User: What surface does this minibinder cover on its target, ATP synthase subunit delta from Myxococcia?

Target: MKSASVRVARRYARAVAQLCEAGNDGALVRATLDAVVAAMQGVPDALPYLANPTVPIADRRQVVTSVLDACNAQGTARNLVLLLLDKGRIAALPTVHREFNALLDLKTGRVEGSVAAAAALGEPALARLQALLGRMVGKQVLLTSSVDPDLIGGLVVRIGNTVYDASVANQLARLRQTLTAA

Starting binder: MSKKAKKEYDKAVKLYKEAVKTGDSDAFFKQAEKAMKALKKDIWKLRKKYLSQEEDSEEAKKLEKEINKNAAFLSQITNMVNEREFVAFANQ

In silico complex, binder last:
């Protein structure tokens, strides 16, 4: 791919990645684009056909829409593919996909943290918590768990300089603020 | 933010405050999904216009400011969802 073509693809990829960052749905959009690109590349003539300006746009759009429906592609991923078609840049879709995945990979990493709970967390609960926090921070989260007997209930998680406080004490403090804010 | 997105956002914020009060976040989660969908639609519309502009043009800069403003509302709803999911997990 020529560098100017990659520069255009990066602009589209950055736009989608920024939207995904705000909505915290990068993993979903990535999985959907993986499926759509695989479907289109699995048919050797699909992208050349879709990129051919002598084919009426309505016919090309019907084919793209059929692929998107078959992949259950919704939201941002669907919108990106249709925009590329409408702008005559559908041939760039594999490049936009690679650049988008590269942007997500730069943010993907591993972070360590700690969780304090009133009682010991079992391995299944710890795994579920790590999965939840991973979605929240956009990284693989590894937690060291501990028991804090001074917690009445709930959890306090620390990842770097960020504290996620879902202790009973904090939940009651938040409730007090809501009742007095009225 | 469009009229639809503002309506859905304001509803989500109201239900978030109720969820903090009651501990039951189910109604908030459903409304948050609607609000996020509406906000994403608004941002995507602006992003399409942005991508049609020359990079670094005055119009592109204006659109980027408007996009960032709407993205802040989307981030606020996302943060409320994350908080309520974390609290729901902690209360199991």
């Amino acid at each position: 791919m020529k560098s100017a073509s990659v520069r255009v693809a990066r602009r589209y990829a950055r736009a989608v990645a920024q939207l995904c960052e705000a909505g915290n749905d990068g993993a979903l959009v990535r999985a959907t684009l993986d499926a759509v690109v695989a479907a289109m590349q699995g048919v050797p003539d699909a992208l050349p056909y879709l990129a051919n300006p002598t084919v009426p746009i309505a016919d090309r759009r019907q084919v793209v829409t059929s692929v998107l429906d078959a992949c259950n592609a919704q939201g941002t991923a669907r919108n990106l593919v249709l925009l590329l078609l409408d702008k005559g840049r559908i041939a760039a879709l594999p490049t936009v996909h690679r650049e988008f995945n590269a942007l997500l990979d730069l943010k993907t990493g591993r972070v360590e943290g700690s969780v304090a709970a009133a009682a010991a967390l079992g391995e299944p609960a710890l795994a579920r918590l790590q999965a939840l926090l991973g979605r929240m921070v956009g990284k693989q989260v590894l937690l060291t768990s501990s028991v804090d007997p001074d917690l009445i209930g709930g959890l306090v998680v620390r990842i770097g300089n960020t504290v996620y406080d879902a202790s009973v004490a904090n939940q009651l403090a938040r409730l007090r603020q809501t009742l007095t804010a009225a | 933010m469009s009229k639809k997105a503002k309506k859905e956002y304001d509803k989500a914020v109201k239900l978030y405050k109720e969820a903090v009060k009651t501990g039951d976040s189910d109604a908030f989660f459903k409304q948050a999904e609607k609000a996020m969908k509406a906000l994403k639609k608004d941002i995507w519309k602006l992003r399409k216009k942005y991508l049609s502009q020359e990079e670094d043009s005055e119009e592109a800069k204006k659109l980027e400011k408007e996009i960032n403003k709407n993205a802040a509302f989307l981030s606020q709803i996302t943060n409320m969802v994350n908080e309520r999911e974390f609290v729901a997990f902690a209360n199991q």

Reply: A largely helical surface, with hydrophobic patches bordered by charged residues. The binder's second helix lies against the target's N-terminal half, its first helix meets the C-terminal helix, and its third reaches both halves. All structures and outcomes here are computed, and none is measured.

User: Binder Lys40 forms a salt bridge with target Asp25, and binder Leu74 rests on target Ala22 and Gly23. Do Lys40 to Glu and Leu74 to Met reduce the binder's hold?

Reply: Yes, the predicted hold is greatly reduced compared with the parent, meaning the best design so far. The variant has no reliable placement, so its contacts are unknown. Glutamate may repel Asp25, though methionine could also contribute. Edits carry forward only when a variant beats the parent.

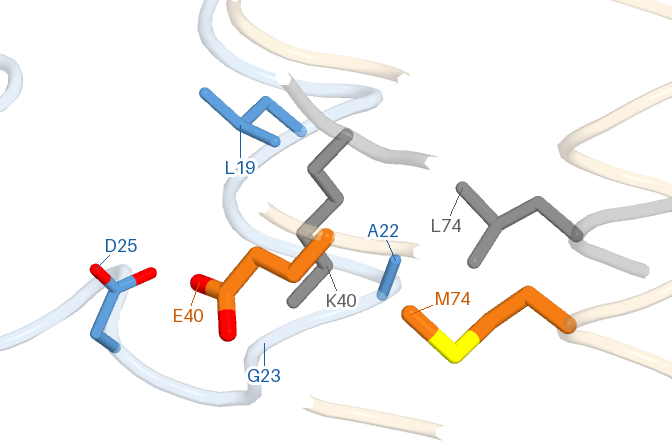
Lys40 to Glu and Leu74 to Met, with old side chains gray, new ones orange, and target Leu19, Ala22, Gly23 and Asp25 blue. Only one of the repeated predictions is pictured each time, with dashes for its possible hydrogen bonds; some don't hold up in repeat predictions, and the text doesn't count them.

User: Binder Lys48 touches target Leu83, and binder Glu55 pairs with target Arg7. Predict the consequence of Lys48 to Leu and Glu55 to Ala for target engagement.

Reply: Probably weaker engagement, with no dependable pose. Alanine cannot form the salt bridge, which is one plausible cause.

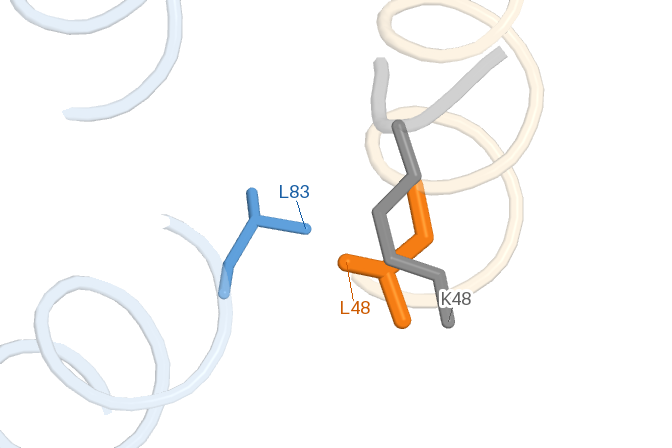
Lys48 to Leu beside target Leu83.

User: Binder Trp44 lies against target Asn79, Leu80 and Leu83. Tell me if Trp44 to Tyr, with Lys40 to Ser opposite target Asp25, compromises binding.

Reply: Yes, predicted binding is severely compromised, and the placement is uncertain. Serine gives up the charge pair and tyrosine offers less hydrophobic surface, so either could be responsible.

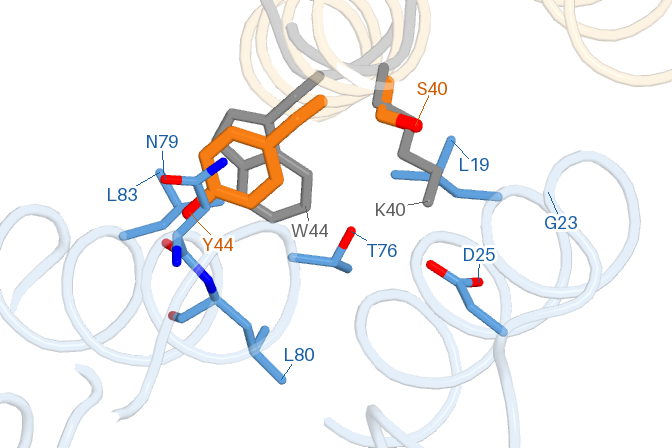
Trp44 to Tyr and Lys40 to Ser, laid onto the parent's pose, with target Asp25, Asn79, Leu80 and Leu83.

User: Binder Leu51 sits against target Arg11, Tyr12 and Ala15, its backbone hydrogen bonding to Arg11. Binder Glu85 touches target Leu132. Do Leu51 to Lys and Glu85 to Lys loosen the hold?

Reply: Yes, the modelled hold is far weaker. No clear pose emerges, but a positive charge near Arg11 may be unfavorable.

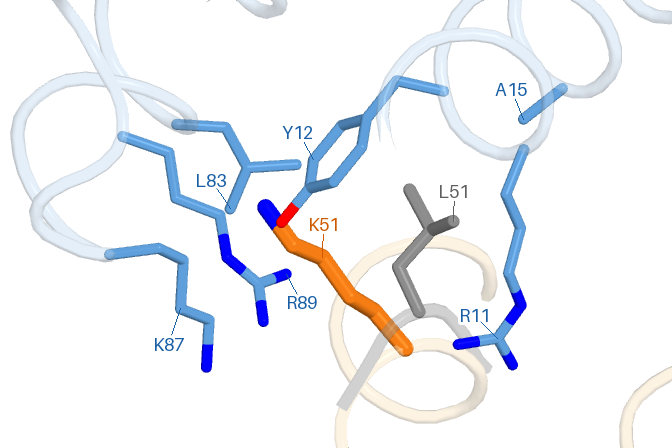
Leu51 to Lys, overlaid on the parent's pose near target Arg11, Tyr12 and Ala15.

User: Binder Thr78 hydrogen bonds to the backbone of target Ala22. Predict the effect of Thr78 to Ser together with Leu51 to Arg, beside target Arg11.

Reply: Probably much weaker engagement, without a trustworthy pose. Both positive replacements for Leu51 accompany large losses, suggesting that this patch prefers an uncharged side chain, although neither is tested alone.

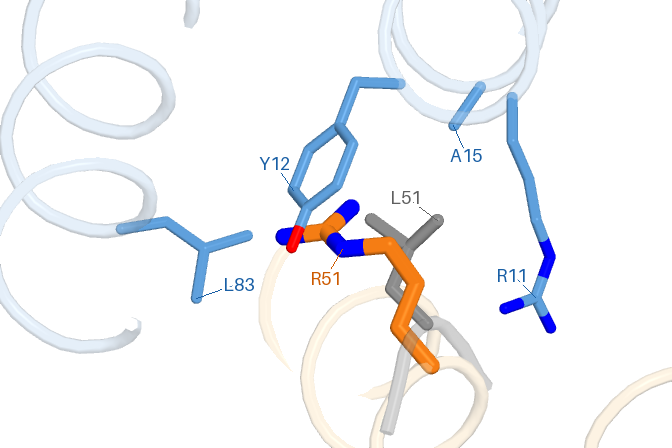
Leu51 to Arg, superimposed on the parent's pose by target Arg11, Tyr12, Ala15 and Leu83.

User: Binder Lys21 contacts target Leu175, Thr178 and Leu179, while binder Ala90 meets target Gly154 and Leu155. Tell me if Lys21 to Asp and Ala90 to Pro compromise binding.

Reply: Yes, binding is predicted to suffer. The contacts are unresolved, but aspartate lacks lysine's long hydrocarbon stem, and proline may distort the end of the binder's third helix.

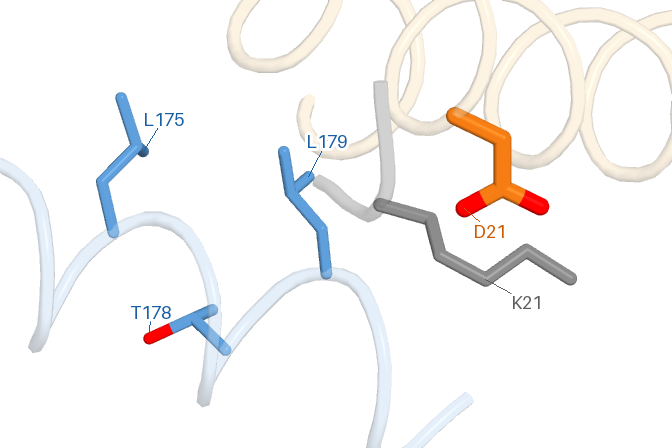
Lys21 to Asp with target Leu175, Thr178 and Leu179.

User: Do Lys21 to Ala, facing that same patch, and Lys48 to Ile, at the contact with target Leu83, reduce the hold?

Reply: Yes, the expected hold is reduced, and the binder has no settled position. Both lysines may serve as packing residues whose reach the shorter replacements cannot match.

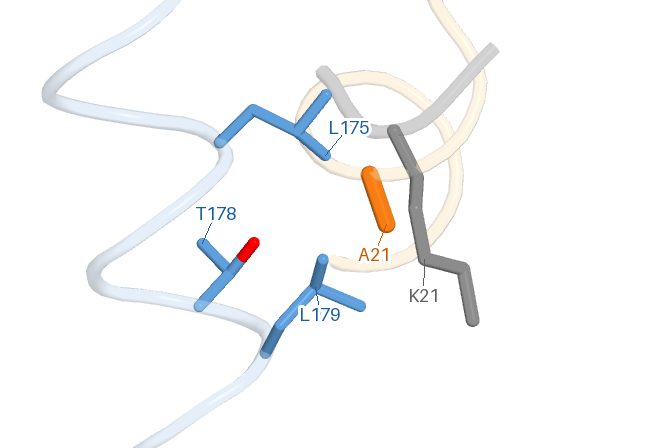
Lys21 to Ala with target Leu175, Thr178 and Leu179.

User: Binder Val20 touches target Arg174, which forms a salt bridge with binder Glu83. Predict the consequence of Val20 to Ile and Glu83 to Arg.

Reply: Probably little change in engagement, so the parent stays. Ile20 grazes target Leu175 and Thr178, Arg83 finds no steady partner, and binder Tyr16 loses its hydrogen bond to Arg174. New packing elsewhere, including binder Phe86 against target Met136, may compensate, or the Arg174 contacts may simply matter little.

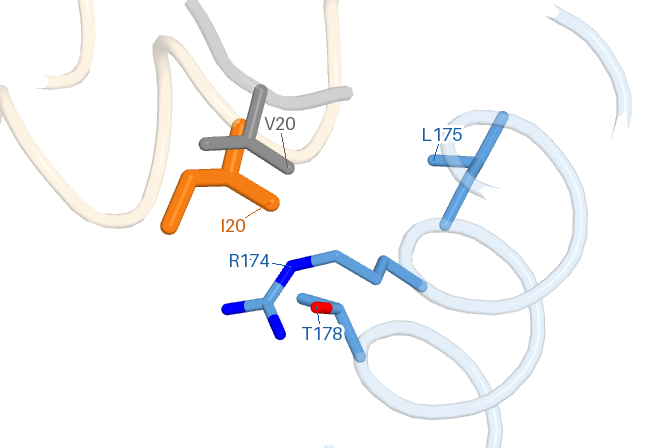
Val20 to Ile near target Arg174, Leu175 and Thr178.

User: Tell me if binding is compromised by Trp44 to Phe, at the target's Leu80 and Leu83 patch, and Ala90 to His, against target Gly154 and Leu155.

Reply: Yes, computed binding is badly compromised, leaving no credible pose. Phenylalanine may underfill the space tryptophan occupies, while histidine may crowd a spot that fits alanine.

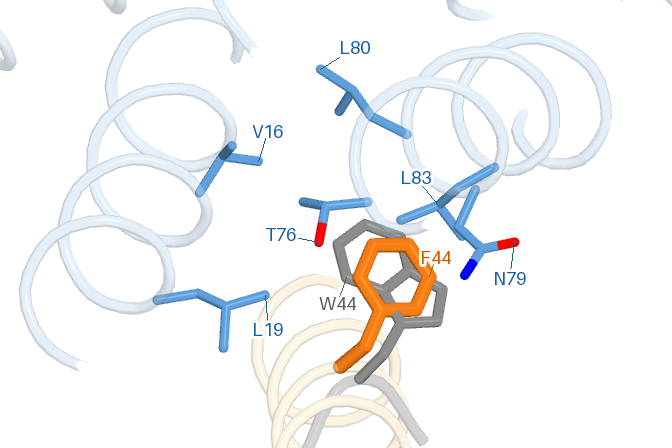
Trp44 to Phe among target Val16, Asn79, Leu80 and Leu83.

User: Do Lys48 to Gln and Glu85 to Asp, at the contacts with target Leu83 and Leu132 respectively, weaken the hold?

Reply: Yes, the predicted hold is weaker. Both side chains get shorter and might pack less well, but there is no reliable structure to confirm that.

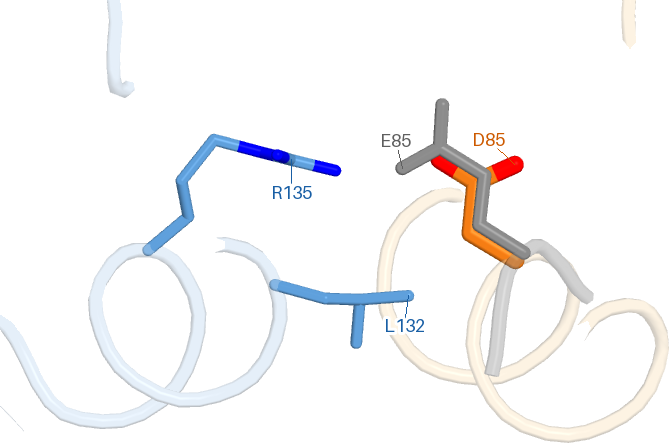
Glu85 to Asp near target Leu132 and Arg135.

User: Predict engagement after Leu51 to Val, against target Arg11, Tyr12 and Ala15, and Leu74 to Ile, against target Ala22 and Gly23.

Reply: Probably weaker engagement, with the placement unclear. Both replacements are hydrophobic but branch next to the backbone, which may suit these helical positions less well than leucine's shape.

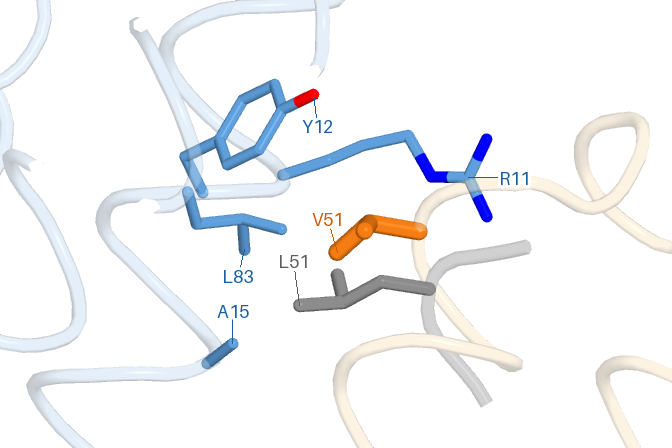
Leu51 to Val with target Arg11, Tyr12, Ala15 and Leu83.

User: Tell me if Lys40 to Asn and Glu85 to Asn, replacing the partners of target Asp25 and Leu132, compromise binding.

Reply: Yes, modelled binding falls sharply, and no convincing pose remains. Glutamate, serine and asparagine at binder position 40 all accompany large losses. That points to the Asp25 salt bridge, though each variant carries a second edit.

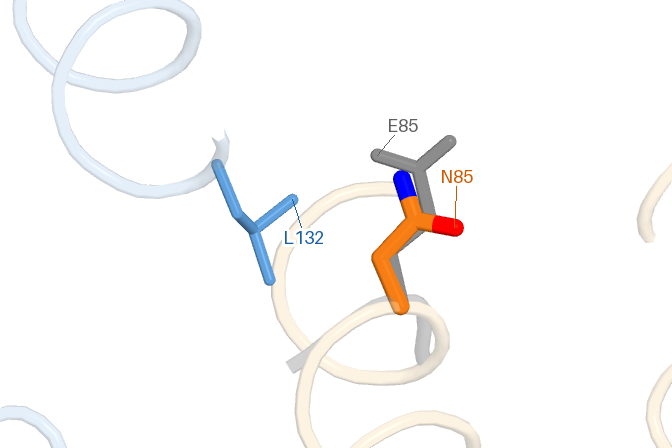
Glu85 to Asn, placed on the parent's pose beside target Leu132.

User: The backbone of binder Tyr50 hydrogen bonds to target Arg11. Do Tyr50 to Leu and Glu83 to Asp, at the salt bridge with target Arg174, reduce the hold?

Reply: Yes, the computed hold is reduced, and the pose is uncertain. The parent's contacts don't readily explain this, since leucine could make the same backbone bond and an earlier variant tolerates losing Glu83.

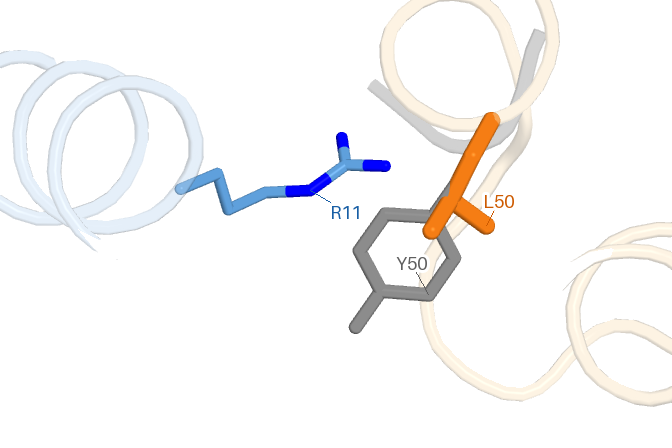
Tyr50 to Leu beside target Arg11.

User: Binder Ser52 hydrogen bonds to target Lys87, and binder Ala71 just brushes target Ala22. Predict the consequence of Ser52 to Asp and Ala71 to Leu.

Reply: Probably stronger engagement, and this variant becomes the parent. Asp52 forms a salt bridge with Lys87, while Leu71 reaches target Gln18, Leu19 and Ala22. Binder Met36 also meets target Gly23, although binder Leu51 and Glu85 lose touch with target Ala15 and Leu132 respectively. The gain could come from filling a gap, pairing the charges, or both.

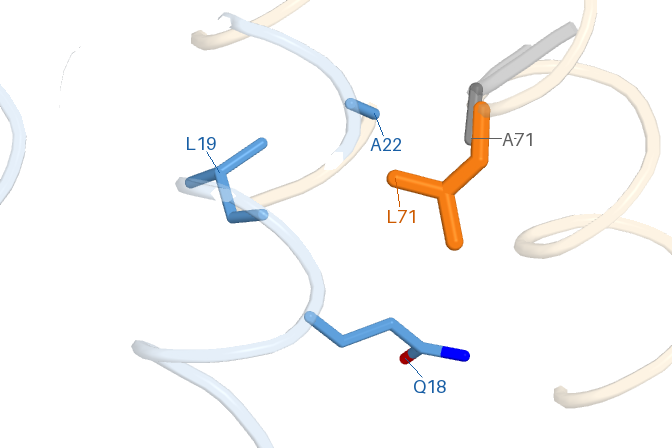
Ala71 to Leu with target Gln18, Leu19 and Ala22.

User: Binder Arg47 touches target Ala15 and hydrogen bonds to target Gln18, while binder Leu51 still contacts target Arg11 and Tyr12. Tell me if Arg47 to Tyr and Leu51 to Tyr compromise binding.

Reply: No, predicted binding is about the same, so the parent stays. Tyr47 keeps both contacts and adds a hydrogen bond to the Ala15 backbone. Tyr51 bonds to the Arg11 backbone and extends its packing to target Ala15 and Leu83, but binder Gln53 loses its bond to Arg11. Large uncharged rings seem to fit here, with no net benefit.

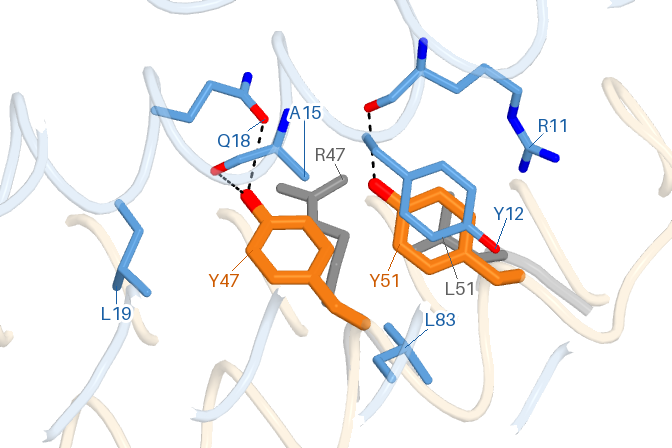
Arg47 to Tyr and Leu51 to Tyr among target Arg11, Tyr12, Ala15, Gln18 and Leu83.

User: Binder Leu71 covers target Gln18, Leu19 and Ala22, and binder Phe86 nestles among target Leu129, Leu155, Val157, Tyr164 and Ala166. Do Leu71 to Val and Phe86 to Val loosen the hold?

Reply: Yes, the expected hold is looser. Val71 only skims Gln18 and Ala22, and Val86 touches just Met136 and Tyr164 on the target. The smaller side chains probably leave hydrophobic surface unfilled, a loss that new contacts, such as binder Asn68 bonding to Gln18, do not offset.

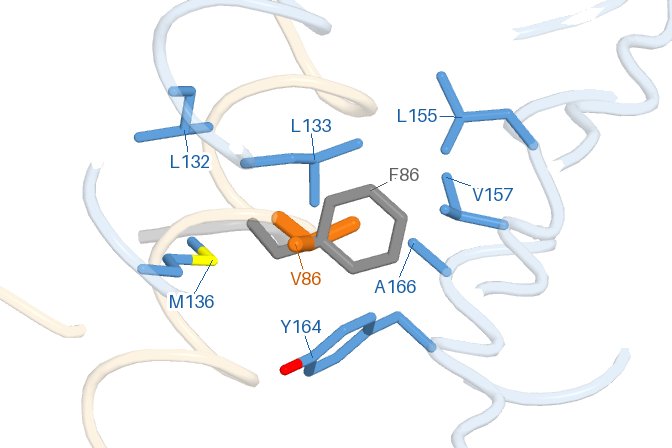
Phe86 to Val with target Met136, Leu155, Val157, Tyr164 and Ala166.

User: Binder Met36 rests on target Gly23, and binder Arg47 contacts target Ala15 and Gln18. Predict the consequence of Met36 to Lys and Arg47 to Ile.

Reply: Probably much stronger engagement, and both edits pass into the new parent. Lys36 hardly reaches Gly23, while Ile47 gives up the Gln18 hydrogen bond and sits against target Ala15 and Leu19. A compact hydrophobic residue plausibly suits this nonpolar patch better than charged arginine, but the two edits' effects cannot be separated.

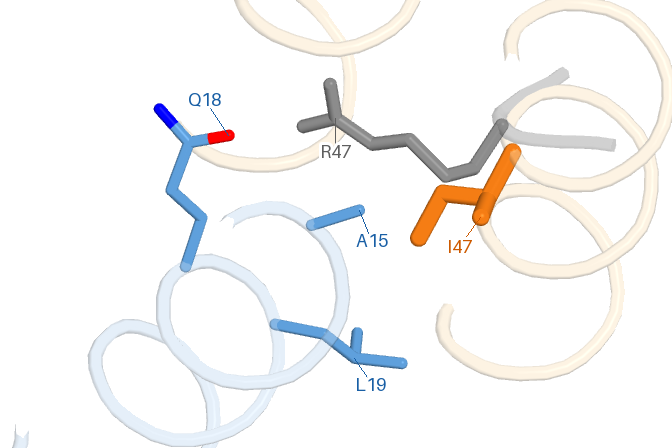
Arg47 to Ile with target Ala15, Gln18 and Leu19.

User: Binder Asp52 pairs with target Lys87, and the backbone of binder Gln53 bonds to target Arg11. Tell me if Asp52 to Ser and Gln53 to Asn compromise binding.

Reply: No, modelled binding is essentially unchanged, and the parent is kept. Ser52 hydrogen bonds to Lys87, and Asn53 preserves the backbone bond. The salt bridge therefore looks dispensable, hinting that Leu71 matters more than Asp52 in their shared gain.

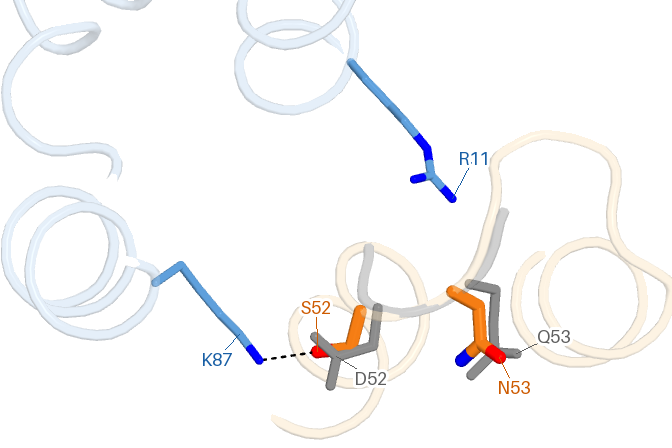
Asp52 to Ser and Gln53 to Asn beside target Arg11 and Lys87.

User: Which design comes out best, and what does this target want from a binder?

Reply: The best carries Met36 to Lys, Arg47 to Ile, Ser52 to Asp and Ala71 to Leu. Its interface is confidently modelled, and it is predicted to bind far better than the start.

Final binder: MSKKAKKEYDKAVKLYKEAVKTGDSDAFFKQAEKAKKALKKDIWKLIKKYLDQEEDSEEAKKLEKEINKNLAFLSQITNMVNEREFVAFANQ

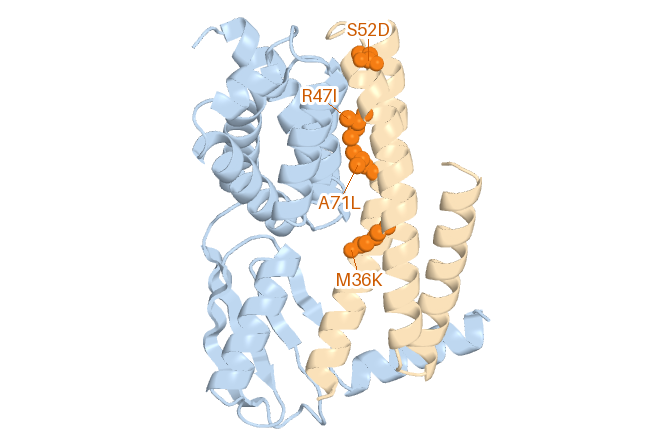
The final complex, with the target pale blue, the binder pale orange and side chains that differ from the start as orange spheres.

The predictions favor hydrophobic coverage of the target helix bearing Ala15, Leu19 and Ala22, supplied by binder Ile43, Ile47, Leu71 and Leu74. They also favor large aromatics, with binder Trp44 against target Leu80 and Leu83, and binder Phe86 against target Leu129, Val157 and Tyr164. Binder position 51 appears to need a sizeable uncharged residue, such as leucine or tyrosine.

Among the charge pairs, binder Lys40 with target Asp25 has the strongest support, while binder position 52 accepts serine or aspartate. Long side chains seem worth keeping at binder positions 21 and 48, as does a small one at 90.

Because the edits come in pairs, these preferences are inferences. On the binder, the predictions favor avoiding a positive charge or valine at 51, the loss of Lys40, smaller residues at 44, 71 and 86, and proline or histidine at 90.